Scientist: How does a nanobody grip a surface that mixes hydrophobic side chains, charges and exposed backbone? That is the problem at this site on L-threonylcarbamoyladenylate synthase from Flavobacteriales.

The target sequence: MYENNNINVFCDCLEDGKTLLYPTDTIWGLGCDSTNQTAVKKIYSIKKRDLSKPLIALVADKEMLVQYVEALPKNIDNLLVTDQPTTIIYPIGKGLSKGVIAHNGSVAIRIPAAGFALDLVKSFGKPIVSTSANISDAPIPESFDEIDPHILAQVDEVVPLNKEKVASIPSQVLQIMPDGSVKQLR

The starting nanobody, numbered sequentially rather than by an antibody scheme: QVQLQESGGGLVQPGGSLRLSCAASGRTSSGYPISWFRQAPGKEREFVAVAFGVVRTTFYADSVQGRFTVSRDDAKNTVYLQMNSLKPEDTAVYYCAIKDRGKRDEYFTYWGQGTQVTVSS

The predicted pose of the binder on its target:
């Protein structure tokens, strides 16, 4: 019912600069086209988020990743093979909006393991912002039913999937230092 | 320029029904959500319901779930709120709100002036 044809509808929404509430492999995500500065600003407004706090972007695979970072370490394939959600901070991002690229030029990127979020970013063909579906500093919702109605009133579109509790799996965060070394932050 | 006019409010007895309408003019897109809010005297404006434009999904505040139904007729640029099994605590001014595109690809929330609903014997 909501197969590839429905994904195209959401890709059109993203291309039109809309914000989208969608399920990820961890929690419900609030997102938009990462290359659209106006859409990124809407995310900050919806969340009442401090502009100094960067957003994370999703990419589909390594081939997409290399388009938006200046360089990859030789061991990147080992870093991308993992059994838990992993966000990698790259020292120099490119081609993405302010807010996704941090003030220091870095960018935090995750490849979803499976599911709707992976299918969406793969079909969209550009990085998609992924942030939790809550007002900044409020508790992160564990299920769709816990999402603040204020978020629902502000987001431009919602993916209509079955509501279910999503077990929160701790995401590790790896930082690639300018010299190519890797530091585990979380 | 989007302008909104609510109608259909009034005085109704507990257990009764009302249907609110929100007519929009100057609207250029049907792809954005249409929402209902309400504000009782001395209280903050609270969310009631939303109807999304693309996949037509609807959501409701817990306090009205199962009693209220939001729908939209995009050909007429009108959104409706069917209110059944009304209770005295539903007494409020009801506002519709629509997002639409503004200048520089910014989206603005446009509000109606409101319609009074009073649930009393």
């Amino acid at each position: 019912m909501y197969e590839n044809n429905n994904i195209n509808v959401f890709c059109d929404c993203l291309e039109d600069g809309k914000t989208l509430l969608y399920p990820t492999d961890t929690i419900w995500g609030l997102g938009c086209d990462s290359t659209n500065q106006t859409a990124v600003k809407k995310i900050y407004s919806i969340k009442k988020r401090d502009l100094s706090k960067p957003l994370i972007a999703l990419v589909a695979d390594k081939e997409m990743l290399v388009q938006y970072v200046e360089a990859l370490p030789k061991n990147i394939d080992n870093l991308l093979v993992t059994d838990q959600p992993t966000t990698i901070i790259y020292p120099i991002g490119k081609g993405l909006s302010k807010g996704v690229i941090a003030h220091n030029g870095s960018v935090a990127i995750r490849i979803p393991a499976a599911g709707f979020a992976l299918d969406l970013v793969k079909s969209f063909g550009k990085p998609i912002v992924s942030t939790s579906a809550n007002i900044s500093d409020a508790p992160i919702p564990e299920s769709f039913d816990e999402i603040d109605p204020h978020i629902l009133a502000q987001v431009d579109e919602v993916v209509p999937l079955n509501k279910e509790k999503v077990a929160s799996i701790p995401s590790q965060v790896l930082q690639i230092m300018p010299d190519g070394s890797v530091k585990q932050l979380r | 320029q989007v302008q909104l006019q609510e109608s259909g409010g009034g005085l109704v007895q507990p257990g009764g029904s009302l249907r609110l309408s929100c007519a929009a003019s100057g609207r250029t897109s049907s792809g954005y959500p249409i929402s209902w809010f309400r504000q009782a005297p001395g209280k903050e404006r609270e969310f009631v319901a939303v109807a999304f434009g693309v996949v037509r999904t609807t959501f409701y505040a817990d306090s009205v779930q199962g009693r209220f139904t939001v729908s939209r007729d995009d050909a007429k640029n009108t959104v409706y709120l069917q209110m059944n099994s009304l209770k005295p605590e539903d007494t409020a001014v009801y506002y519709c709100a629509i997002k639409d595109r503004g200048k520089r690809d910014e989206y603005f929330t446009y509000w109606g002036q409101g319609t009074q609903v009073t649930v009393s014997s």

Colleague: Every structure and binding effect here is a computed prediction, not a measurement. At the start, the binder's CDR2 lies along target residues Val155 to Pro160, CDR1 meets target Lys18 and Asp156, and CDR3 reaches target Asp16, Lys42 and Gln154.

Scientist: What does Y107G in CDR3 do to the predicted strength of the complex?

Colleague: It weakens it. Binder Tyr107 hydrogen-bonds to the backbone of target Asp16 and rests against Lys42. Glycine has no side chain to supply such contacts, and the variant has no reliable placement. The starting sequence remains the working design.

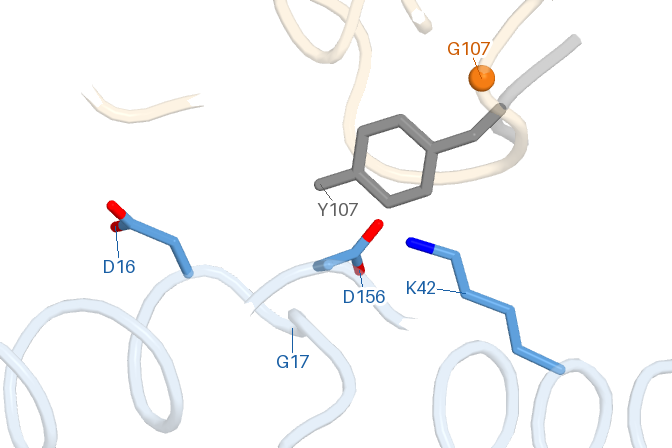
Y107G near target Asp16 and Lys42, with the old side chain gray, the new residue orange and target residues blue. These views use one predicted model apiece and draw its polar contacts as dashes; the description keeps to bonds found in a majority of the models.

Scientist: Is predicted binding stronger or weaker with F52R/R56G/R101G/Y107G?

Colleague: Weaker. In CDR2, Phe52 covers target Val155 through Val158, while Arg56 has no consistent partner. In CDR3, Arg101 only grazes target Asp16. Trading an aromatic ring for a charge and adding three flexible glycines could each hurt, but the binding mode is too uncertain to separate them.

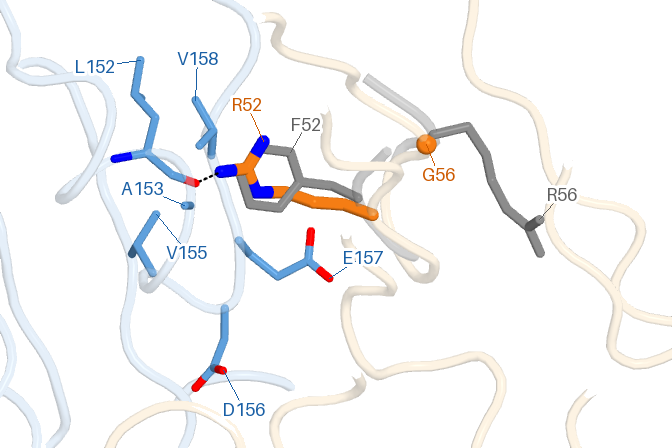
F52R/R56G beside target Leu152 and Val155 through Val158.

Scientist: Is modelled binding preserved, improved or reduced after V55P/K99R?

Colleague: Reduced. Val55 in CDR2 sits against target Phe10 and Pro160, and Lys99 in CDR3 hydrogen-bonds to the backbone of target Gln154. Proline restricts a loop and arginine needs more room than lysine. Either might matter, but no dependable arrangement emerges to show which.

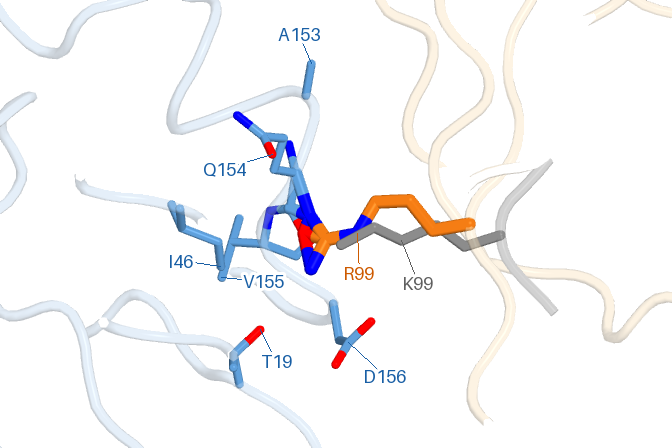
K99R near target Ala153, Gln154 and Asp156.

Scientist: Does V55L/R104T retain, exceed or fall short of the working design's predicted binding?

Colleague: It exceeds it. Leu55 keeps valine's partners, target Phe10 and Pro160, and its longer side chain may fit them better. In CDR3, Arg104 only brushes target Thr38, and Thr104 has no regular contact. Elsewhere, framework Phe37 gains target Ala153, and binder Arg101 hydrogen-bonds to the target's Asp16 backbone. The swaps share the credit, and both enter the working design.

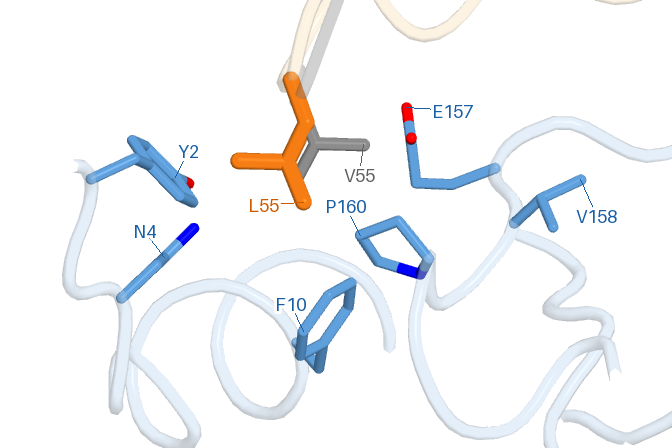
V55L beside target Phe10 and Pro160.

Scientist: On this new background, is Y107G expected to make a stronger or weaker binder?

Colleague: Weaker. Binder Tyr107 now just leans on target Lys42, yet without it the nanobody again finds no convincing position. The ring may help steady this version of CDR3.

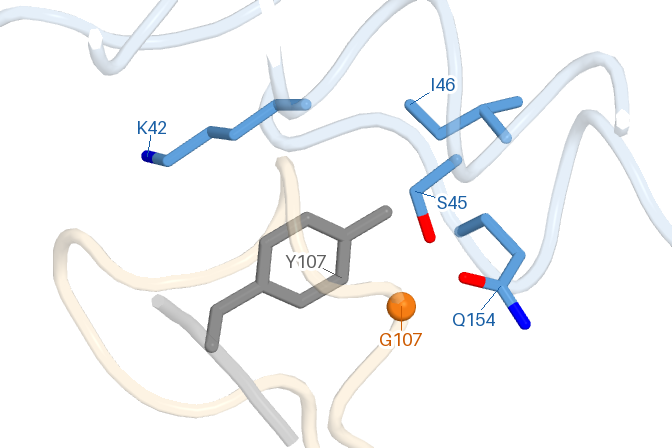
Y107G near target Lys42, Ser45 and Ile46, with the variant laid onto the earlier design's pose.

Scientist: What does Y107V do to the modelled complex?

Colleague: It weakens it, and the placement is uncertain. Valine is hydrophobic but short, so it may not reach target Lys42 as tyrosine does. Tyr107 stays in the working design.

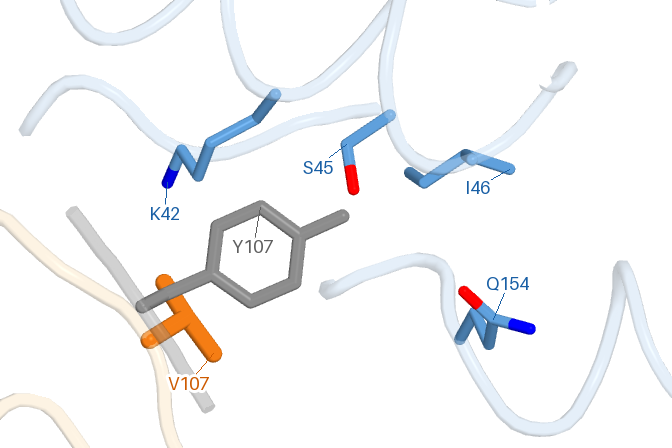
Y107V near target Lys42, Ser45 and Gln154.

Scientist: Which word fits the predicted binding of F52H, stronger or weaker?

Colleague: Stronger. Binder Phe52 only packs against the target. His52 still lies on target Glu157 and Val158, but also hydrogen-bonds to the backbone of Leu152 and Val155. A polar ring probably suits this spot because it satisfies backbone groups that phenylalanine can only cover.

Other contacts shift too. Binder Phe37, Val50 and Val54 gain target His150, Ala153 and Lys18, respectively, while binder Tyr32, Leu55 and Arg101 lose target Asp156, Pro160 and Asp16. His52 is carried forward.

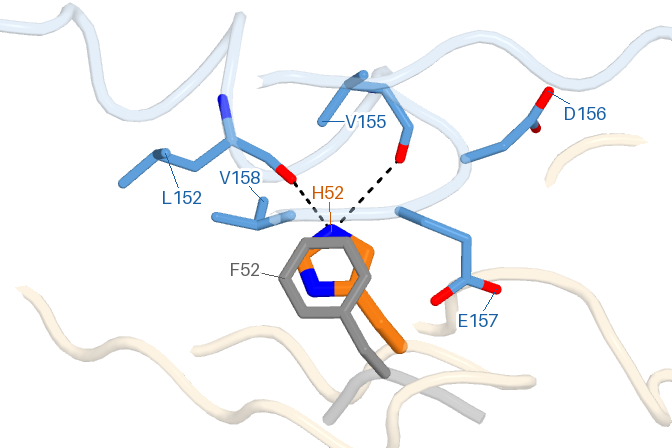
F52H beside target Leu152, Val155, Glu157 and Val158.

Scientist: Does R101P preserve, improve or reduce computed binding?

Colleague: It improves it. Binder Arg101 has no lasting contact by now, and Pro101 only skims target Lys42, so contacts explain little. Proline may stiffen CDR3, or removing a positive charge near a lysine may help. It joins the working design.

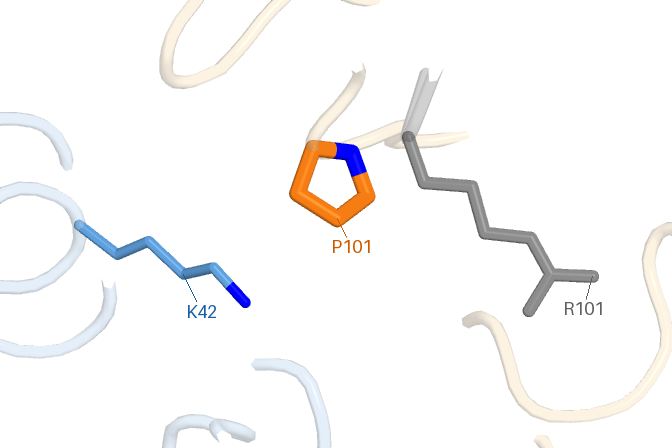
R101P near target Lys42.

Scientist: Does V50I/L55K match, exceed or fall short of that design in the predictions?

Colleague: It falls far short, with no trustworthy pose. In CDR2, Val50 touches target Ala153, while Leu55 packs against target Phe10 and Glu157 and makes a backbone hydrogen bond to the latter. Isoleucine may crowd the first spot, and lysine may bring a charge too close to Phe10.

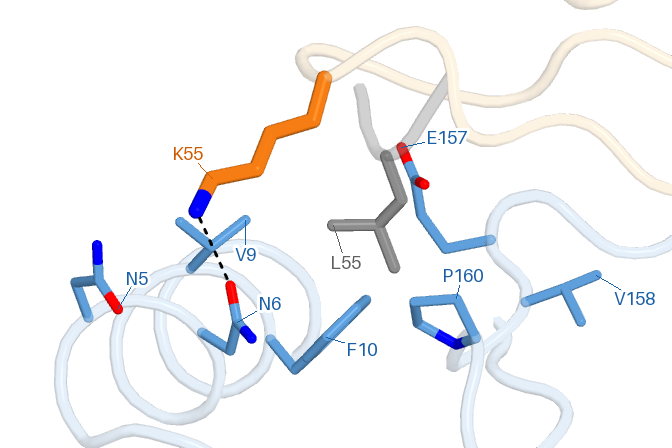
L55K near target Phe10, Glu157 and Pro160.

Scientist: Is L55Y/P101Q predicted to bind more strongly or more weakly?

Colleague: Much more weakly, and its contacts are unresolved. Tyrosine could be too bulky for leucine's place beside target Phe10, while glutamine gives up any rigidity that binder Pro101 provides. Neither swap is kept.

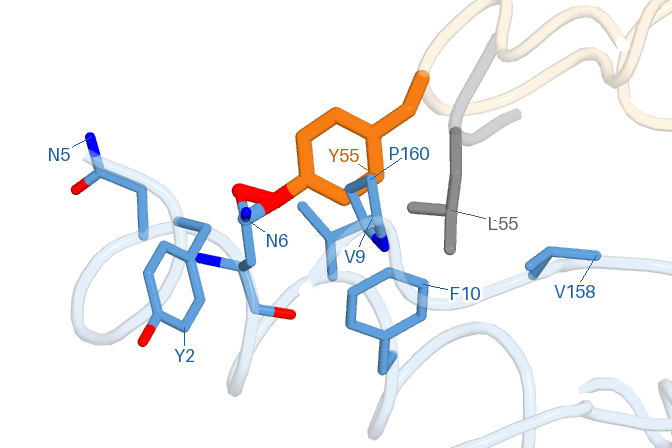
L55Y near target Val9, Phe10 and Pro160.

Scientist: What does S29L/G102A/D105E/Y107G do to predicted binding strength?

Colleague: It strengthens it. Position 29 in CDR1 and position 102 in CDR3 have no stable target contact before or after, and binder Glu105 newly grazes target Ser45. Binder Tyr107, by now against target Ser45 and Ile46, gives way to a glycine whose backbone hydrogen-bonds to target Gln154. The unchanged binder Glu106 gains a salt bridge with target Lys48.

Removing the ring may let CDR3 settle differently. Y107G alone is unfavorable on the earlier backgrounds, so its effect seems to depend on the surrounding sequence. No single swap can take the credit, and all four enter the working design.

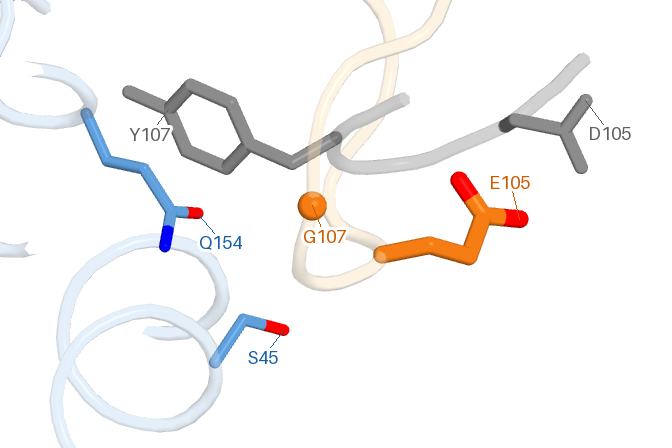
Y107G/D105E near target Ser45 and Gln154, with the old binder laid onto the new pose.

Scientist: For G31L/P33L/F59V/F108L, is modelled binding stronger or weaker?

Colleague: Much weaker, with no settled binding mode. In CDR1, the Gly31 backbone hydrogen-bonds to target Lys18, and Pro33 rests on target Asp156. Phe59 in CDR2 covers target Phe144, Leu152 and Val158, and Phe108 in CDR3 covers target Ala153 and Gln154. The swaps may reshape CDR1 while shrinking two aromatic contacts.

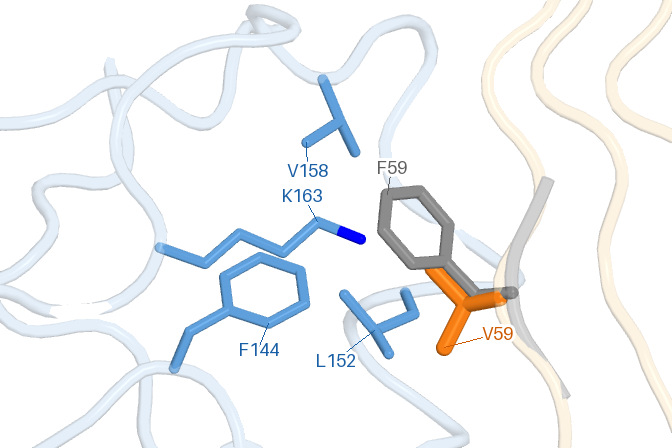
F59V near target Phe144, Leu152 and Val158, with the variant laid onto the earlier design's pose.

Scientist: Is predicted binding preserved, improved or reduced by T57V/F59L/K99R/F108N?

Colleague: Greatly reduced, despite some new contacts. In CDR2, Val57 keeps threonine's contact with target Pro160 and adds Val158. Binder Arg99 hydrogen-bonds to target Ser45 and Gln154, where lysine only brushes Gln154. Binder Phe37 and Thr109 also gain target Ala153 and Gln154, respectively.

However, binder Leu59 loses target Val158, Asn108 holds neither of phenylalanine's partners, and Thr104 leaves target Lys42. The added hydrogen bonds apparently cannot make up for the lost packing.

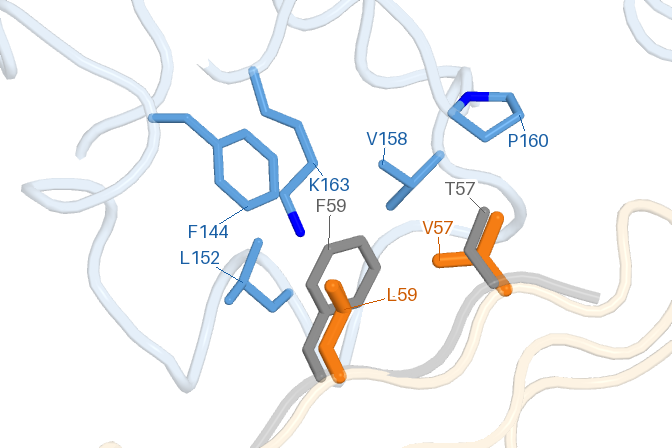
F59L/T57V beside target Phe144, Leu152, Val158 and Pro160.

Scientist: Is L55Y/F59W expected to retain, exceed or fall short of the working design's binding?

Colleague: It falls far short, and cannot be placed with confidence. Both swaps enlarge binder side chains that already sit against the target, Leu55 at Phe10 and Phe59 at Phe144, Leu152 and Val158. Crowding is plausible at either.

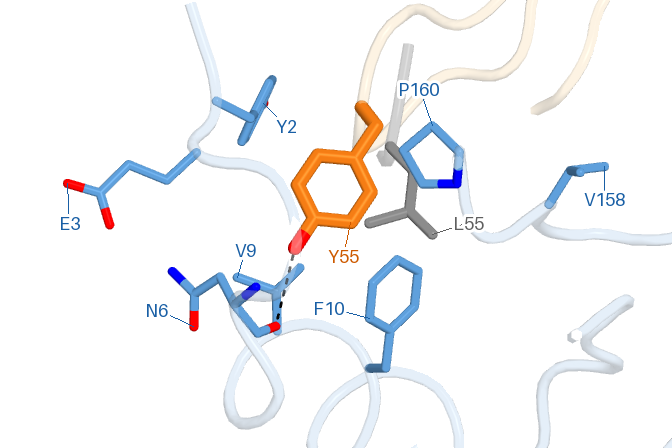
L55Y near target Phe10, Val158 and Pro160.

Scientist: Is L55I/E106L a stronger or weaker binder in the model?

Colleague: Much weaker. Binder Ile55 keeps leucine's contacts and adds target Pro160. Binder Leu106 still packs against target Ser45 and Lys48 and adds Gln154, but cannot form glutamate's salt bridge to Lys48. Binder Thr104 also loses target Lys42. The missing charge pair is the likeliest cause, though isoleucine may contribute.

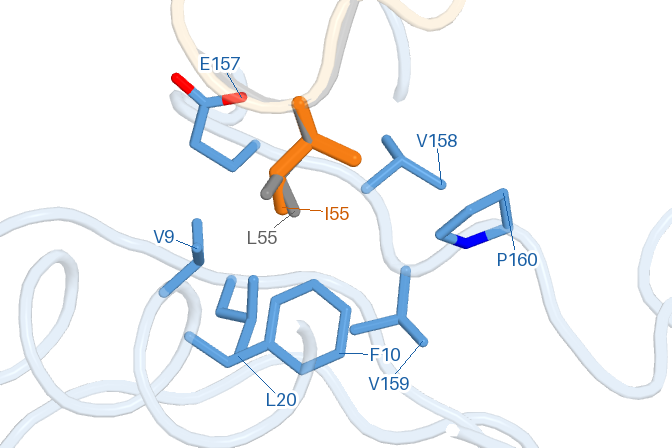
L55I beside target Phe10, Glu157 and Pro160.

Scientist: What does V50D/P101Q/E106Y/F108Q do to the computed strength of the complex?

Colleague: It weakens it greatly, leaving the pose undetermined. Binder Asp50 and Gln108 replace hydrophobic side chains that lie against target Ala153, Tyr106 removes the charge paired with target Lys48, and Gln101 may loosen CDR3. Any of these could be costly.

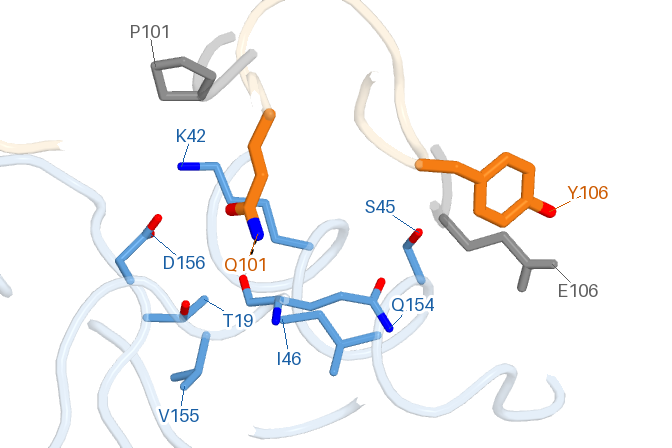
E106Y/P101Q near target Lys42, Ser45 and Gln154.

Scientist: Stronger or weaker predicted binding for V54I/E106S/G107Y/F108I?

Colleague: Weaker. In CDR2, Ile54 keeps valine's packing against target Cys13 and Glu157, and its backbone hydrogen bond. The contact changes are in CDR3. Ser106 loses the salt bridge to target Lys48, Tyr107 trades the bond to target Gln154 for packing on Lys42, and Ile108 has no persistent partner. Binder Thr104 also loses target Lys41 and Ser45. These losses probably account for the result.

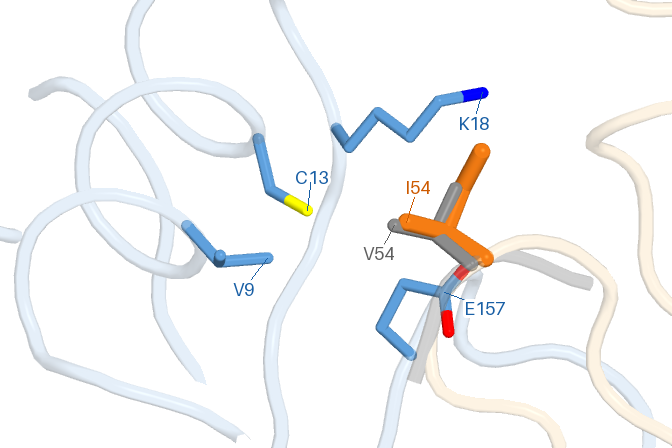
V54I beside target Cys13, Lys18 and Glu157.

Scientist: Which design is best overall?

Colleague: The one carrying S29L/F52H/V55L/R101P/G102A/R104T/D105E/Y107G. It is predicted to bind far better than the start, with a confidently modelled interface.

Its sequence: QVQLQESGGGLVQPGGSLRLSCAASGRTLSGYPISWFRQAPGKEREFVAVAHGVLRTTFYADSVQGRFTVSRDDAKNTVYLQMNSLKPEDTAVYYCAIKDPAKTEEGFTYWGQGTQVTVSS

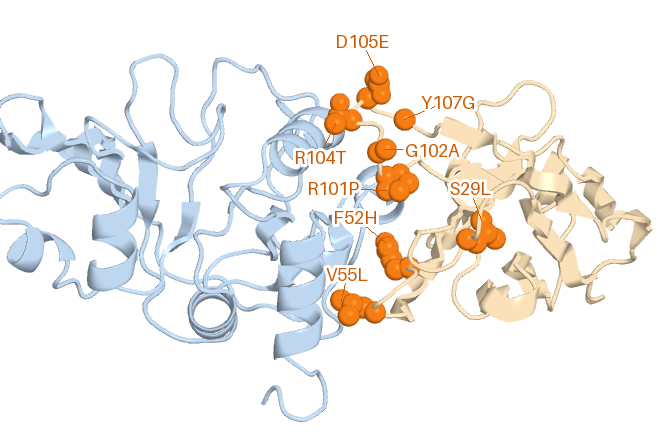
The whole final complex, with the target pale blue, the binder pale orange and side chains that differ from the start as orange spheres.

Scientist: What does this target want from a binder?

Colleague: In CDR2, the predictions favor a polar ring, His52, against the target backbone at Leu152 and Val155. Around it they favor hydrophobic side chains: binder Val50 on target Ala153, Val54 on Cys13, Leu55 on Phe10, and Phe59 on Phe144, Leu152 and Val158. Framework Phe47 adds packing on target Pro149 and Ala153, while CDR1's Gly31 and Pro33 meet target Lys18 and Asp156.

In CDR3, they favor Pro101, Thr104 against target Lys41, Lys42 and Ser45, an acidic Glu106 facing target Lys48, and an aromatic Phe108 on target Ala153 and Gln154. Gly107, bonded to target Gln154, is favored only in the later sequence context.

The predictions disfavor variants that remove the charge at binder position 106, replace Phe59 or Phe108, or put a charged or aromatic side chain at position 55. Those warnings all come from combined swaps, so the individual evidence is clearest for His52 and Pro101.